# Substitutions in a nanobody against a UpxY family transcription antiterminator

Target, from unclassified Bacteroidales: MPLQLTDPSPEGLRWYALKVFYNRVVHVKALFEHEGIQTYVPVHTVEQLDTGRLVYVEKQLIPSLMFVRCEQKWLVDFKQRHNEDFMYYADPERKTPGPIRDEEMRSFILVTSAEAGRNVKYFGADAPEYHTGDRVRVIDGIYKGAEGYIKRIKKDRKLIVAVTGVAVVAVSYIHPEFLEKI

Starting nanobody, numbered sequentially along the chain: QVQLVESGGGLVQAGGSLRLSCAASGRTSILFVMGWFRQAPGKERESVAAINLITGSTHYADSVKGRFTISRDNSKNTVYLQMNSLKPEDTAVYYCAASTGPRLLLSERYVYWGQGTQVTVSS

Structure prediction before any mutation:
Amino acid sequence: MPLQLTDPSPEGLRWYALKVFYNRVVHVKALFEHEGIQTYVPVHTVEQLDTGRLVYVEKQLIPSLMFVRCEQKWLVDFKQRHNEDFMYYADPERKTPGPIRDEEMRSFILVTSAEAGRNVKYFGADAPEYHTGDRVRVIDGIYKGAEGYIKRIKKDRKLIVAVTGVAVVAVSYIHPEFLEKI
Amino acid sequence: QVQLVESGGGLVQAGGSLRLSCAASGRTSILFVMGWFRQAPGKERESVAAINLITGSTHYADSVKGRFTISRDNSKNTVYLQMNSLKPEDTAVYYCAASTGPRLLLSERYVYWGQGTQVTVSS
Repeated sequence: MPLQLTDPSPEGLRWYALKVFYNRVVHVKALFEHEGIQTYVPVHTVEQLDTGRLVYVEKQLIPSLMFVRCEQKWLVDFKQRHNEDFMYYADPERKTPGPIRDEEMRSFILVTSAEAGRNVKYFGADAPEYHTGDRVRVIDGIYKGAEGYIKRIKKDRKLIVAVTGVAVVAVSYIHPEFLEKI
Repeated sequence: QVQLVESGGGLVQAGGSLRLSCAASGRTSILFVMGWFRQAPGKERESVAAINLITGSTHYADSVKGRFTISRDNSKNTVYLQMNSLKPEDTAVYYCAASTGPRLLLSERYVYWGQGTQVTVSS
């Protein structure tokens, strides 16, 4: 999509993906937020027995993964000061942090944050090929505005939303009438 | 850290319109969601409308759908509530609120609150 047809990103700010060491996502999130950096950690709600009672807790949807929106040079410098806490996903051809396309990140946040229930399934780095499906935009419902690919996985048609090289999720139970081919 | 200042409240005749504004200042780069709540005398505070500043997703209370529109100014940290076809039942103090998380509906997640602006709709 041309930048003029969507909300433009502020000059110099991009989303970057991080792998956080030692299950320290809460700590690392706080470090970034103290510096005024926007973060995102995908979570889902799970049922958990607590002394024989059913309770609902939030757990990370994708282990060790978080996202930050910042200037690339700033992230490189910050990472050097926090070498033991996290690493960033690098550009495949460079050692620098790999910027995430704004539309990919927007769609990913939209689908992974939309509900406490479990219509969203995470695939690891070995996710199925998804580019063979039709490219679509969601025009109605709780995922309105998301873009992704329609692909059949087992018996079900799924909306696939991805951050390239980082994460792939599948969204179930999308009415065909809510989808517009693009 | 983050300060929210509402404006645009006042007295209006039923059927009229008002536009509320909420300006955020301070460390606004950490904000994920902004929204509007209202509280009428003797009633609990209720959600009116909310917008995710990253995705653009919106939510509206059933009582205001089709009449109220939440929007934002991309070049400023300001959100607006356009209130059309106002009814006496819309009379309340309207509060702007903001969250650092992505969820629109949970009032417990809103950590920054404005002082409120009175909206009065006369019959």

All structures, and the effects of every substitution, were inferred from computer predictions rather than measured.

## Arginine in place of Leu105

With arginine in place of Leu105, the binder's predicted grip stayed about as it was. This CDR3 leucine had no consistent partner, and the arginine only grazed the target's Glu115. Opposite charges had come close without forming a salt bridge, and the starting design remained the parent.

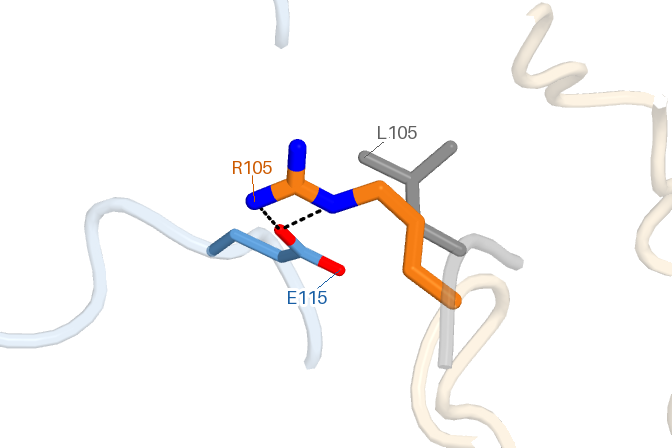
Arginine in place of Leu105 near the target's Glu115, with the old side chain gray, the new one orange and target residues blue. Throughout, dashed lines are the polar contacts of just the one model drawn; only those that persist from model to model count as bonds in the text.

## Glutamate in place of Arg27, tyrosine in place of Pro102

This mutant was predicted to bind far worse than the parent and could not be placed reliably on the target. Arg27 in CDR1 had hydrogen-bonded to the backbone of the target's Glu33 and His34, while Pro102 in CDR3 had rested against the target's Tyr40 and Ser113. Glutamate cannot normally donate such bonds, and tyrosine is much bulkier than proline, so either could have been responsible.

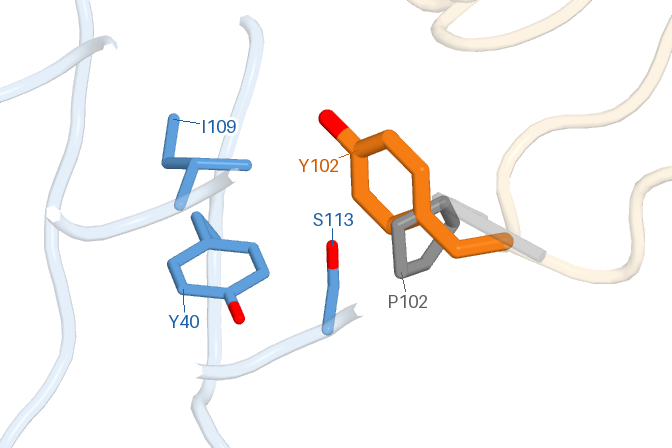
Tyrosine in place of Pro102, laid onto the parent's pose beside the target's Tyr40, Ile109 and Ser113.

## Methionine in place of Arg109

With methionine in place of Arg109 in CDR3, the modelled hold was weaker. The arginine had formed a salt bridge with Glu58 on a target strand, whereas methionine, long but uncharged, found no lasting contact. Losing the bridge with nothing in return probably explained the decline.

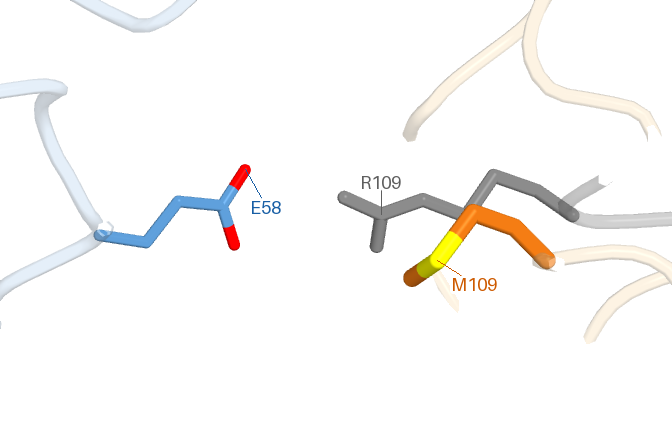
Methionine in place of Arg109, with the target's Glu58.

## Serine in place of Phe32, phenylalanine in place of Thr55

These two substitutions made the predicted hold far looser and left the binder's position uncertain. Phe32 in CDR1 had packed against the target's Tyr40 and Ile109, and Thr55 in CDR2 against the target's helical Ile109 and Leu110. Serine may have left a gap at one site, or phenylalanine may have crowded the other.

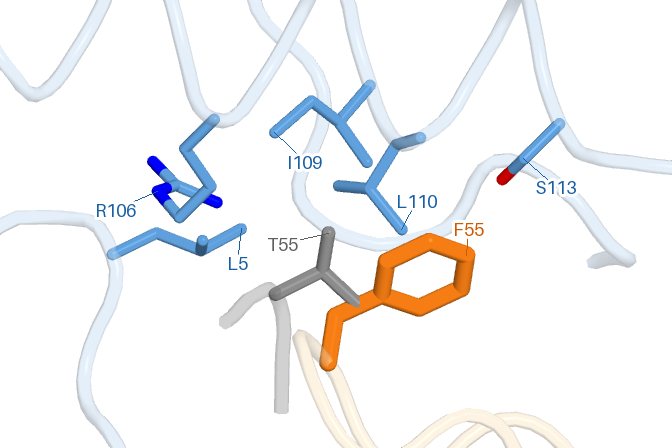
Phenylalanine in place of Thr55, with the target's Arg106, Ile109, Leu110 and Ser113.

## Threonine in place of Phe32, aspartate in place of Arg109

This pair sharply lowered predicted affinity, and no dependable binding arrangement emerged. Threonine offered much less nonpolar surface to the target's Tyr40 and Ile109, while aspartate put a negative charge where the target's Glu58 had met a positive one. Both were plausible liabilities.

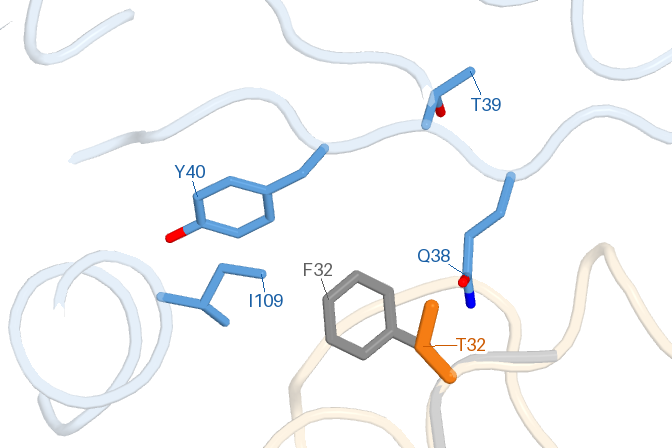
Threonine in place of Phe32, laid onto the parent's pose near the target's Gln38, Tyr40 and Ile109.

## Glutamine in place of Thr55, tyrosine in place of Arg109

For this mutant, computed binding deteriorated greatly, and its placement was unresolved. Glutamine brought a longer polar side chain to the target's nonpolar Ile109 and Leu110, and tyrosine could not form a salt bridge with the target's Glu58. Their separate effects were unknown.

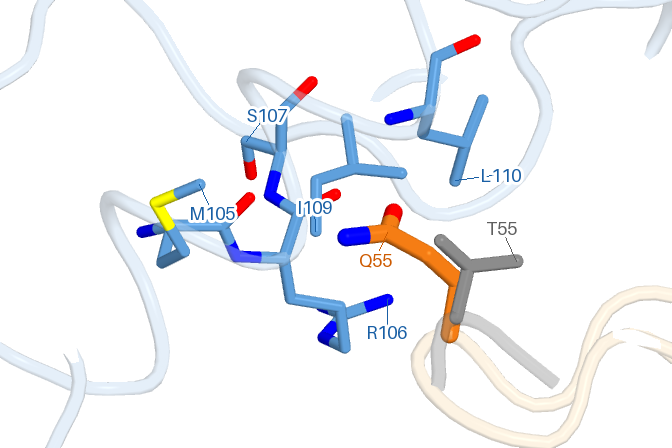
Glutamine in place of Thr55, laid onto the parent's pose near the target's Arg106, Ile109 and Leu110.

## Leucine in place of Phe32

With leucine in place of Phe32, the predicted grip tightened. Leucine kept the contact with the target's Tyr40 and gave up the one with Ile109, which the binder's Ile54 picked up. The binder's Arg103 also gained hydrogen bonds to the backbone of the target's Val43 and Ser113. A smaller but still hydrophobic side chain may have let neighboring loops settle closer. This mutant became the parent.

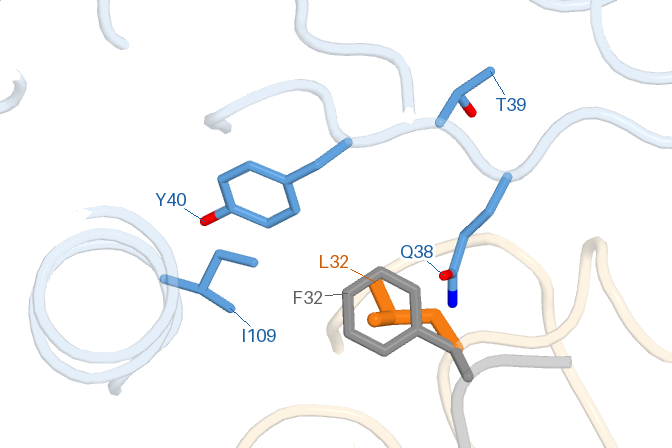
Leucine in place of Phe32, with the target's Gln38, Tyr40 and Ile109.

## Methionine in place of Ile54, tyrosine in place of Arg109

This mutant was expected to bind far worse than its parent and had no trustworthy docked position. Ile54 in CDR2 had lain against the target's Trp15, Gln38 and Ile109, where flexible methionine may have fitted less snugly. The salt bridge from Arg109 to the target's Glu58 was removed too, so neither substitution could be singled out.

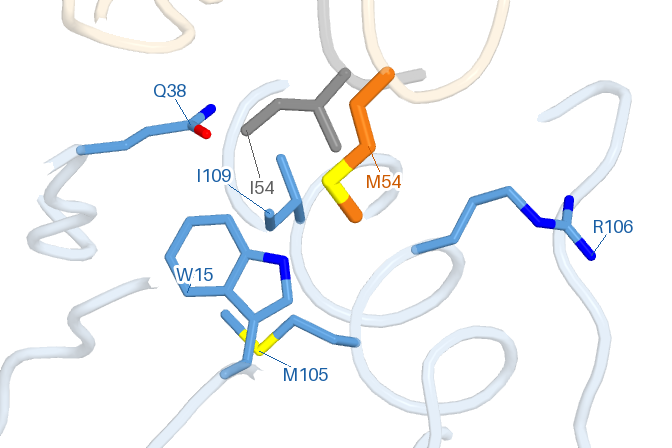
Methionine in place of Ile54, with the target's Trp15, Gln38 and Ile109.

## Phenylalanine in place of Ile54, arginine in place of Leu105

In this mutant, the modelled hold was stronger. Phe54 kept isoleucine's contacts with the target's Trp15 and Ile109, let go of Gln38, and reached the target's helical Asp102, Met105 and Arg106. A broad ring can cover both nonpolar residues and the carbon stems of charged ones.

Arginine at binder position 105 had made little difference alone, which pointed toward the ring, but here it formed a salt bridge with the target's Glu115 and may also have helped. Both substitutions were carried forward.

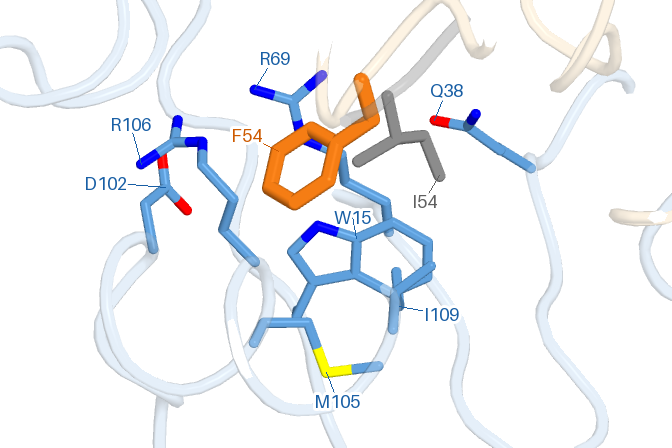
Phenylalanine in place of Ile54, with the target's Trp15, Asp102, Met105, Arg106 and Ile109.

## Phenylalanine in place of Leu32, histidine in place of Arg103

Together, these substitutions loosened the predicted hold. Phe32 touched the target's Gln38 and Ile109 as well as Tyr40. In CDR3, however, Arg103 had made a salt bridge to the target's Glu58 and hydrogen bonds to the backbone of Ser113 and Ala114. Shorter, mostly neutral histidine managed a hydrogen bond to the target's Glu58 and a contact with Ala116. That thinner network was a plausible cause, though leucine had also outdone phenylalanine earlier.

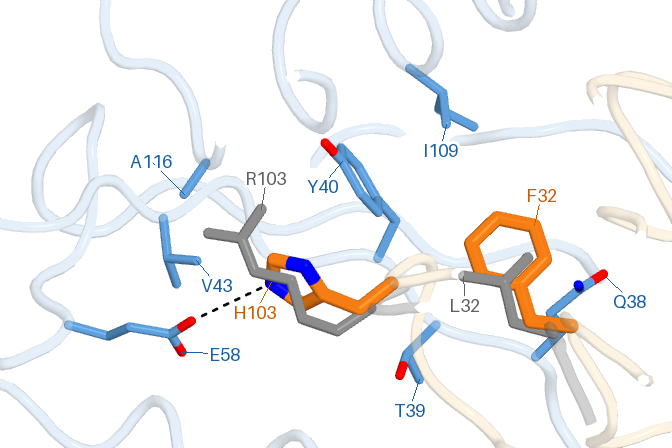
Histidine in place of Arg103 and phenylalanine in place of Leu32, with the target's Gln38, Tyr40, Glu58, Ile109 and Ala116.

## Tyrosine in place of Arg103, asparagine in place of Arg109

This pair lowered predicted affinity. Tyr103 packed against the target's Val43 and Ala116 and hydrogen-bonded to the Val43 backbone, while Asn109 had no regular partner. Both salt bridges to the target's Glu58 were gone, and the new contacts apparently did not make up for them.

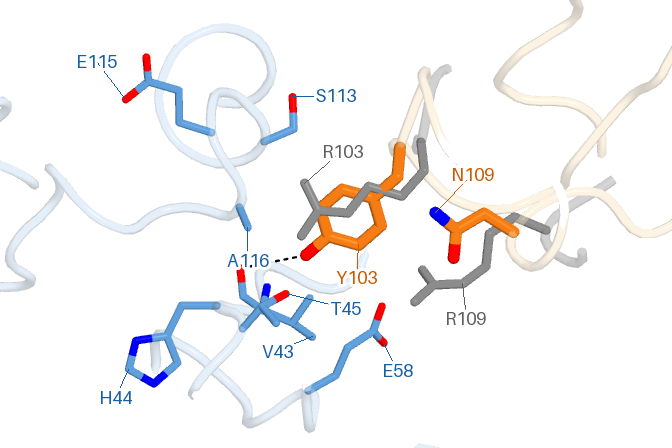
Tyrosine in place of Arg103 and asparagine in place of Arg109, with the target's Val43, Glu58 and Ala116.

## Tyrosine in place of Leu31, methionine in place of Phe54

For this mutant, computed binding deteriorated greatly. The backbone of Leu31 in CDR1 had hydrogen-bonded to the target's Gln38, which tyrosine only brushed. Met54 still met the target's Trp15, Arg106 and Ile109 but missed Asp102 and Met105. The binder also shifted, and its Arg27, Ile30 and Thr55 each lost a packing contact, suggesting that the disturbance spread across both loops.

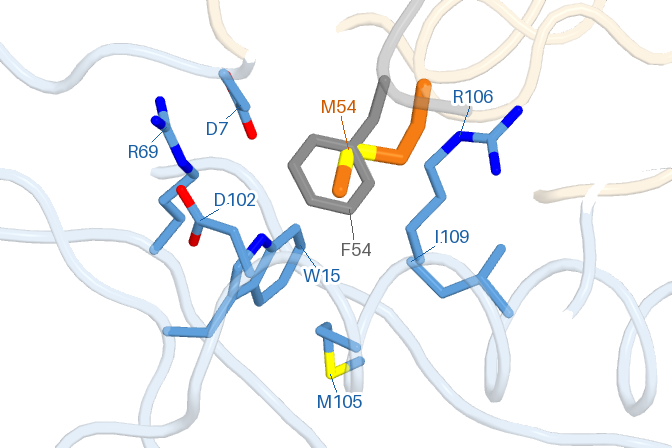
Methionine in place of Phe54, with the target's Trp15, Asp102, Met105, Arg106 and Ile109.

## Arginine in place of Phe54, alanine in place of Thr55

With these neighboring substitutions, the predicted grip became far looser, and the binder could not be positioned with confidence. Arginine brought a charge to a largely nonpolar patch bordered by the target's own Arg106. Alanine offered less surface than threonine to the target's Arg106, Ile109 and Leu110. Either could have undermined CDR2 packing.

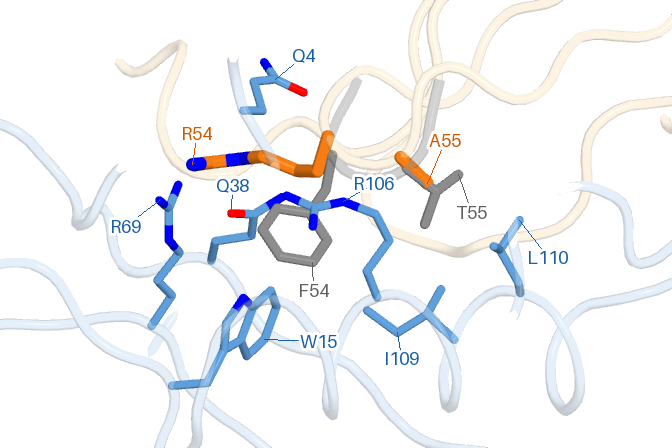
Arginine in place of Phe54 and alanine in place of Thr55, laid onto the parent's pose near the target's Trp15, Arg106, Ile109 and Leu110.

## Phenylalanine in place of Leu32, glutamine in place of Asn52

This mutant was predicted to bind better than the parent. Asn52 in CDR2 had only skimmed the target's Ile109, whereas glutamine, one carbon longer, hydrogen-bonded to the target's Ser113. Phe32 again added the target's Gln38 and Ile109 to its Tyr40 contact.

There were losses too: the binder's Arg27 stopped packing against the target's His34, and the binder's Thr100 and Arg103 lost hydrogen bonds to Glu33 and the Ser113 backbone, respectively. Phenylalanine's earlier showing hinted that glutamine drove the gain, but glutamine was never tested alone. Both substitutions entered the new parent.

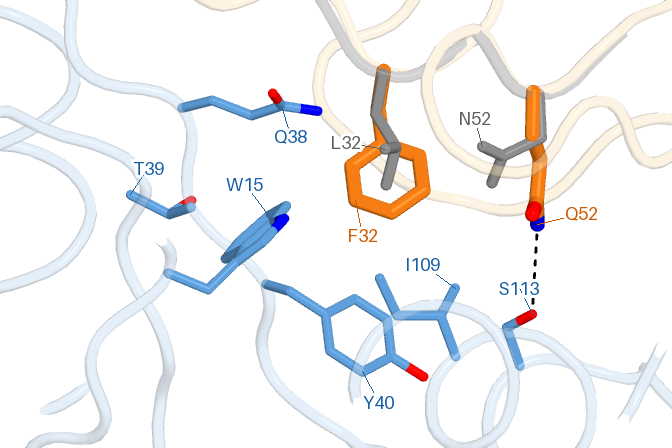
Phenylalanine in place of Leu32 and glutamine in place of Asn52, with the target's Gln38, Tyr40, Ile109 and Ser113.

## Asparagine in place of Phe54

With asparagine in place of Phe54, the modelled hold was far weaker, and no reliable complex emerged. The ring had spanned the target's Trp15, Arg69, Asp102, Met105, Arg106 and Ile109, a surface that a small polar amide probably could not cover. As a lone substitution, this gave the clearest evidence that the position mattered.

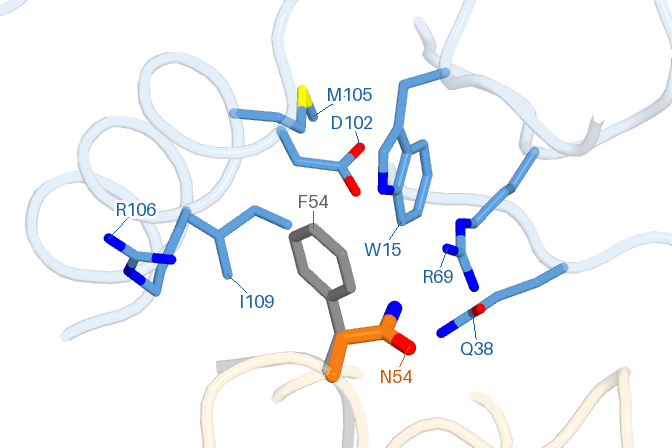
Asparagine in place of Phe54, laid onto the parent's pose among the target's Trp15, Arg69, Asp102, Met105, Arg106 and Ile109.

## Tyrosine in place of Phe32, valine in place of Pro102

These substitutions made the predicted hold far looser, with the binding position left in doubt. Both original residues had packed against the target's Tyr40. Tyrosine's added hydroxyl may have lacked room or a partner, or valine may have changed a CDR3 shape that proline had kept rigid.

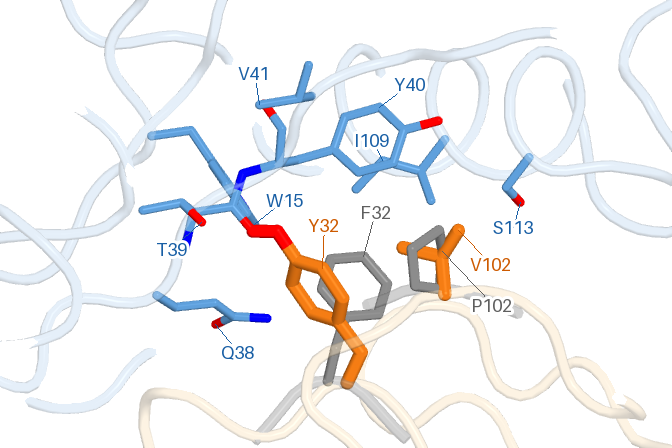
Tyrosine in place of Phe32 and valine in place of Pro102, with the target's Gln38, Tyr40, Ile109 and Ser113.

## Valine in place of Ser57, tyrosine in place of Arg109

This pair left predicted affinity about unchanged. Val57 in CDR2 packed against the target's Leu110, which serine had hardly reached, although the binder's Thr55 lost that contact. Tyr109 gave up the salt bridge to the target's Glu58 and just grazed Glu115. Valine may have offset the loss, or the bridge may have mattered less in this parent, which was retained.

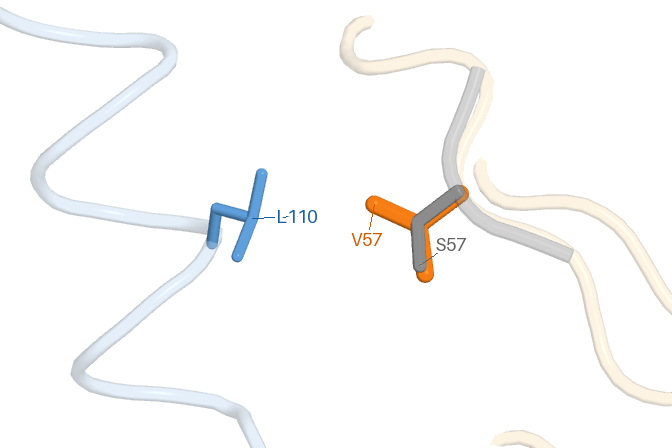
Valine in place of Ser57, with the target's Leu110.

## The best design

The best design carried glutamine in place of Asn52, phenylalanine in place of Ile54 and arginine in place of Leu105, with position 32 back to its original phenylalanine. It was predicted to bind far better than the starting nanobody, with a confidently modelled interface.

Final sequence: QVQLVESGGGLVQAGGSLRLSCAASGRTSILFVMGWFRQAPGKERESVAAIQLFTGSTHYADSVKGRFTISRDNSKNTVYLQMNSLKPEDTAVYYCAASTGPRLRLSERYVYWGQGTQVTVSS

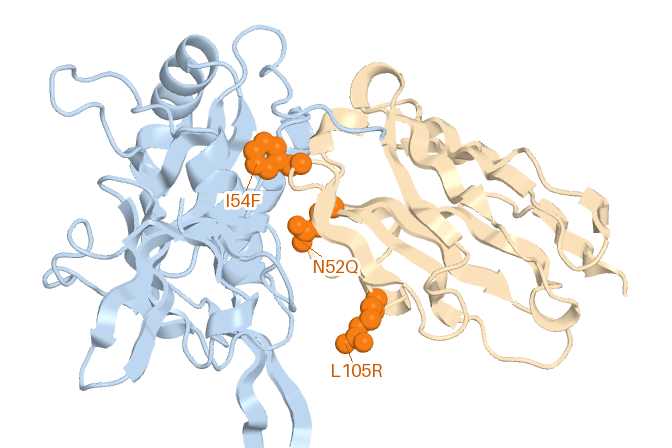
The whole final complex, with the target pale blue, the binder pale orange and side chains that differ from the start as orange spheres.

## What this target wants from a binder

The predictions favored a broad hydrophobic ring at binder position 54, covering the target's Trp15 and the helix face around Ile109. At binder position 32, they favored leucine or phenylalanine against the target's Tyr40. The compact Thr55 and Pro102 stayed in every improved binder, as did the CDR1 residues contacting the target from Glu33 to Gly36.

Among polar contacts, the best design had Gln52 reaching the target's Ser113, Arg103 and Arg109 pairing with the target's Glu58, and Arg105 pairing with the target's Glu115. Of these, the binder's Arg109 proved replaceable in one combination, and Arg105 alone brought no clear gain.

The predictions argued most directly against a small polar residue at binder position 54, and against dropping a salt bridge to the target's Glu58 with nothing in return. Mutants with methionine or arginine at binder position 54, hydroxyl-bearing residues at 32, or replacements at 55, 102 or 103 also fared poorly, though always alongside a second substitution.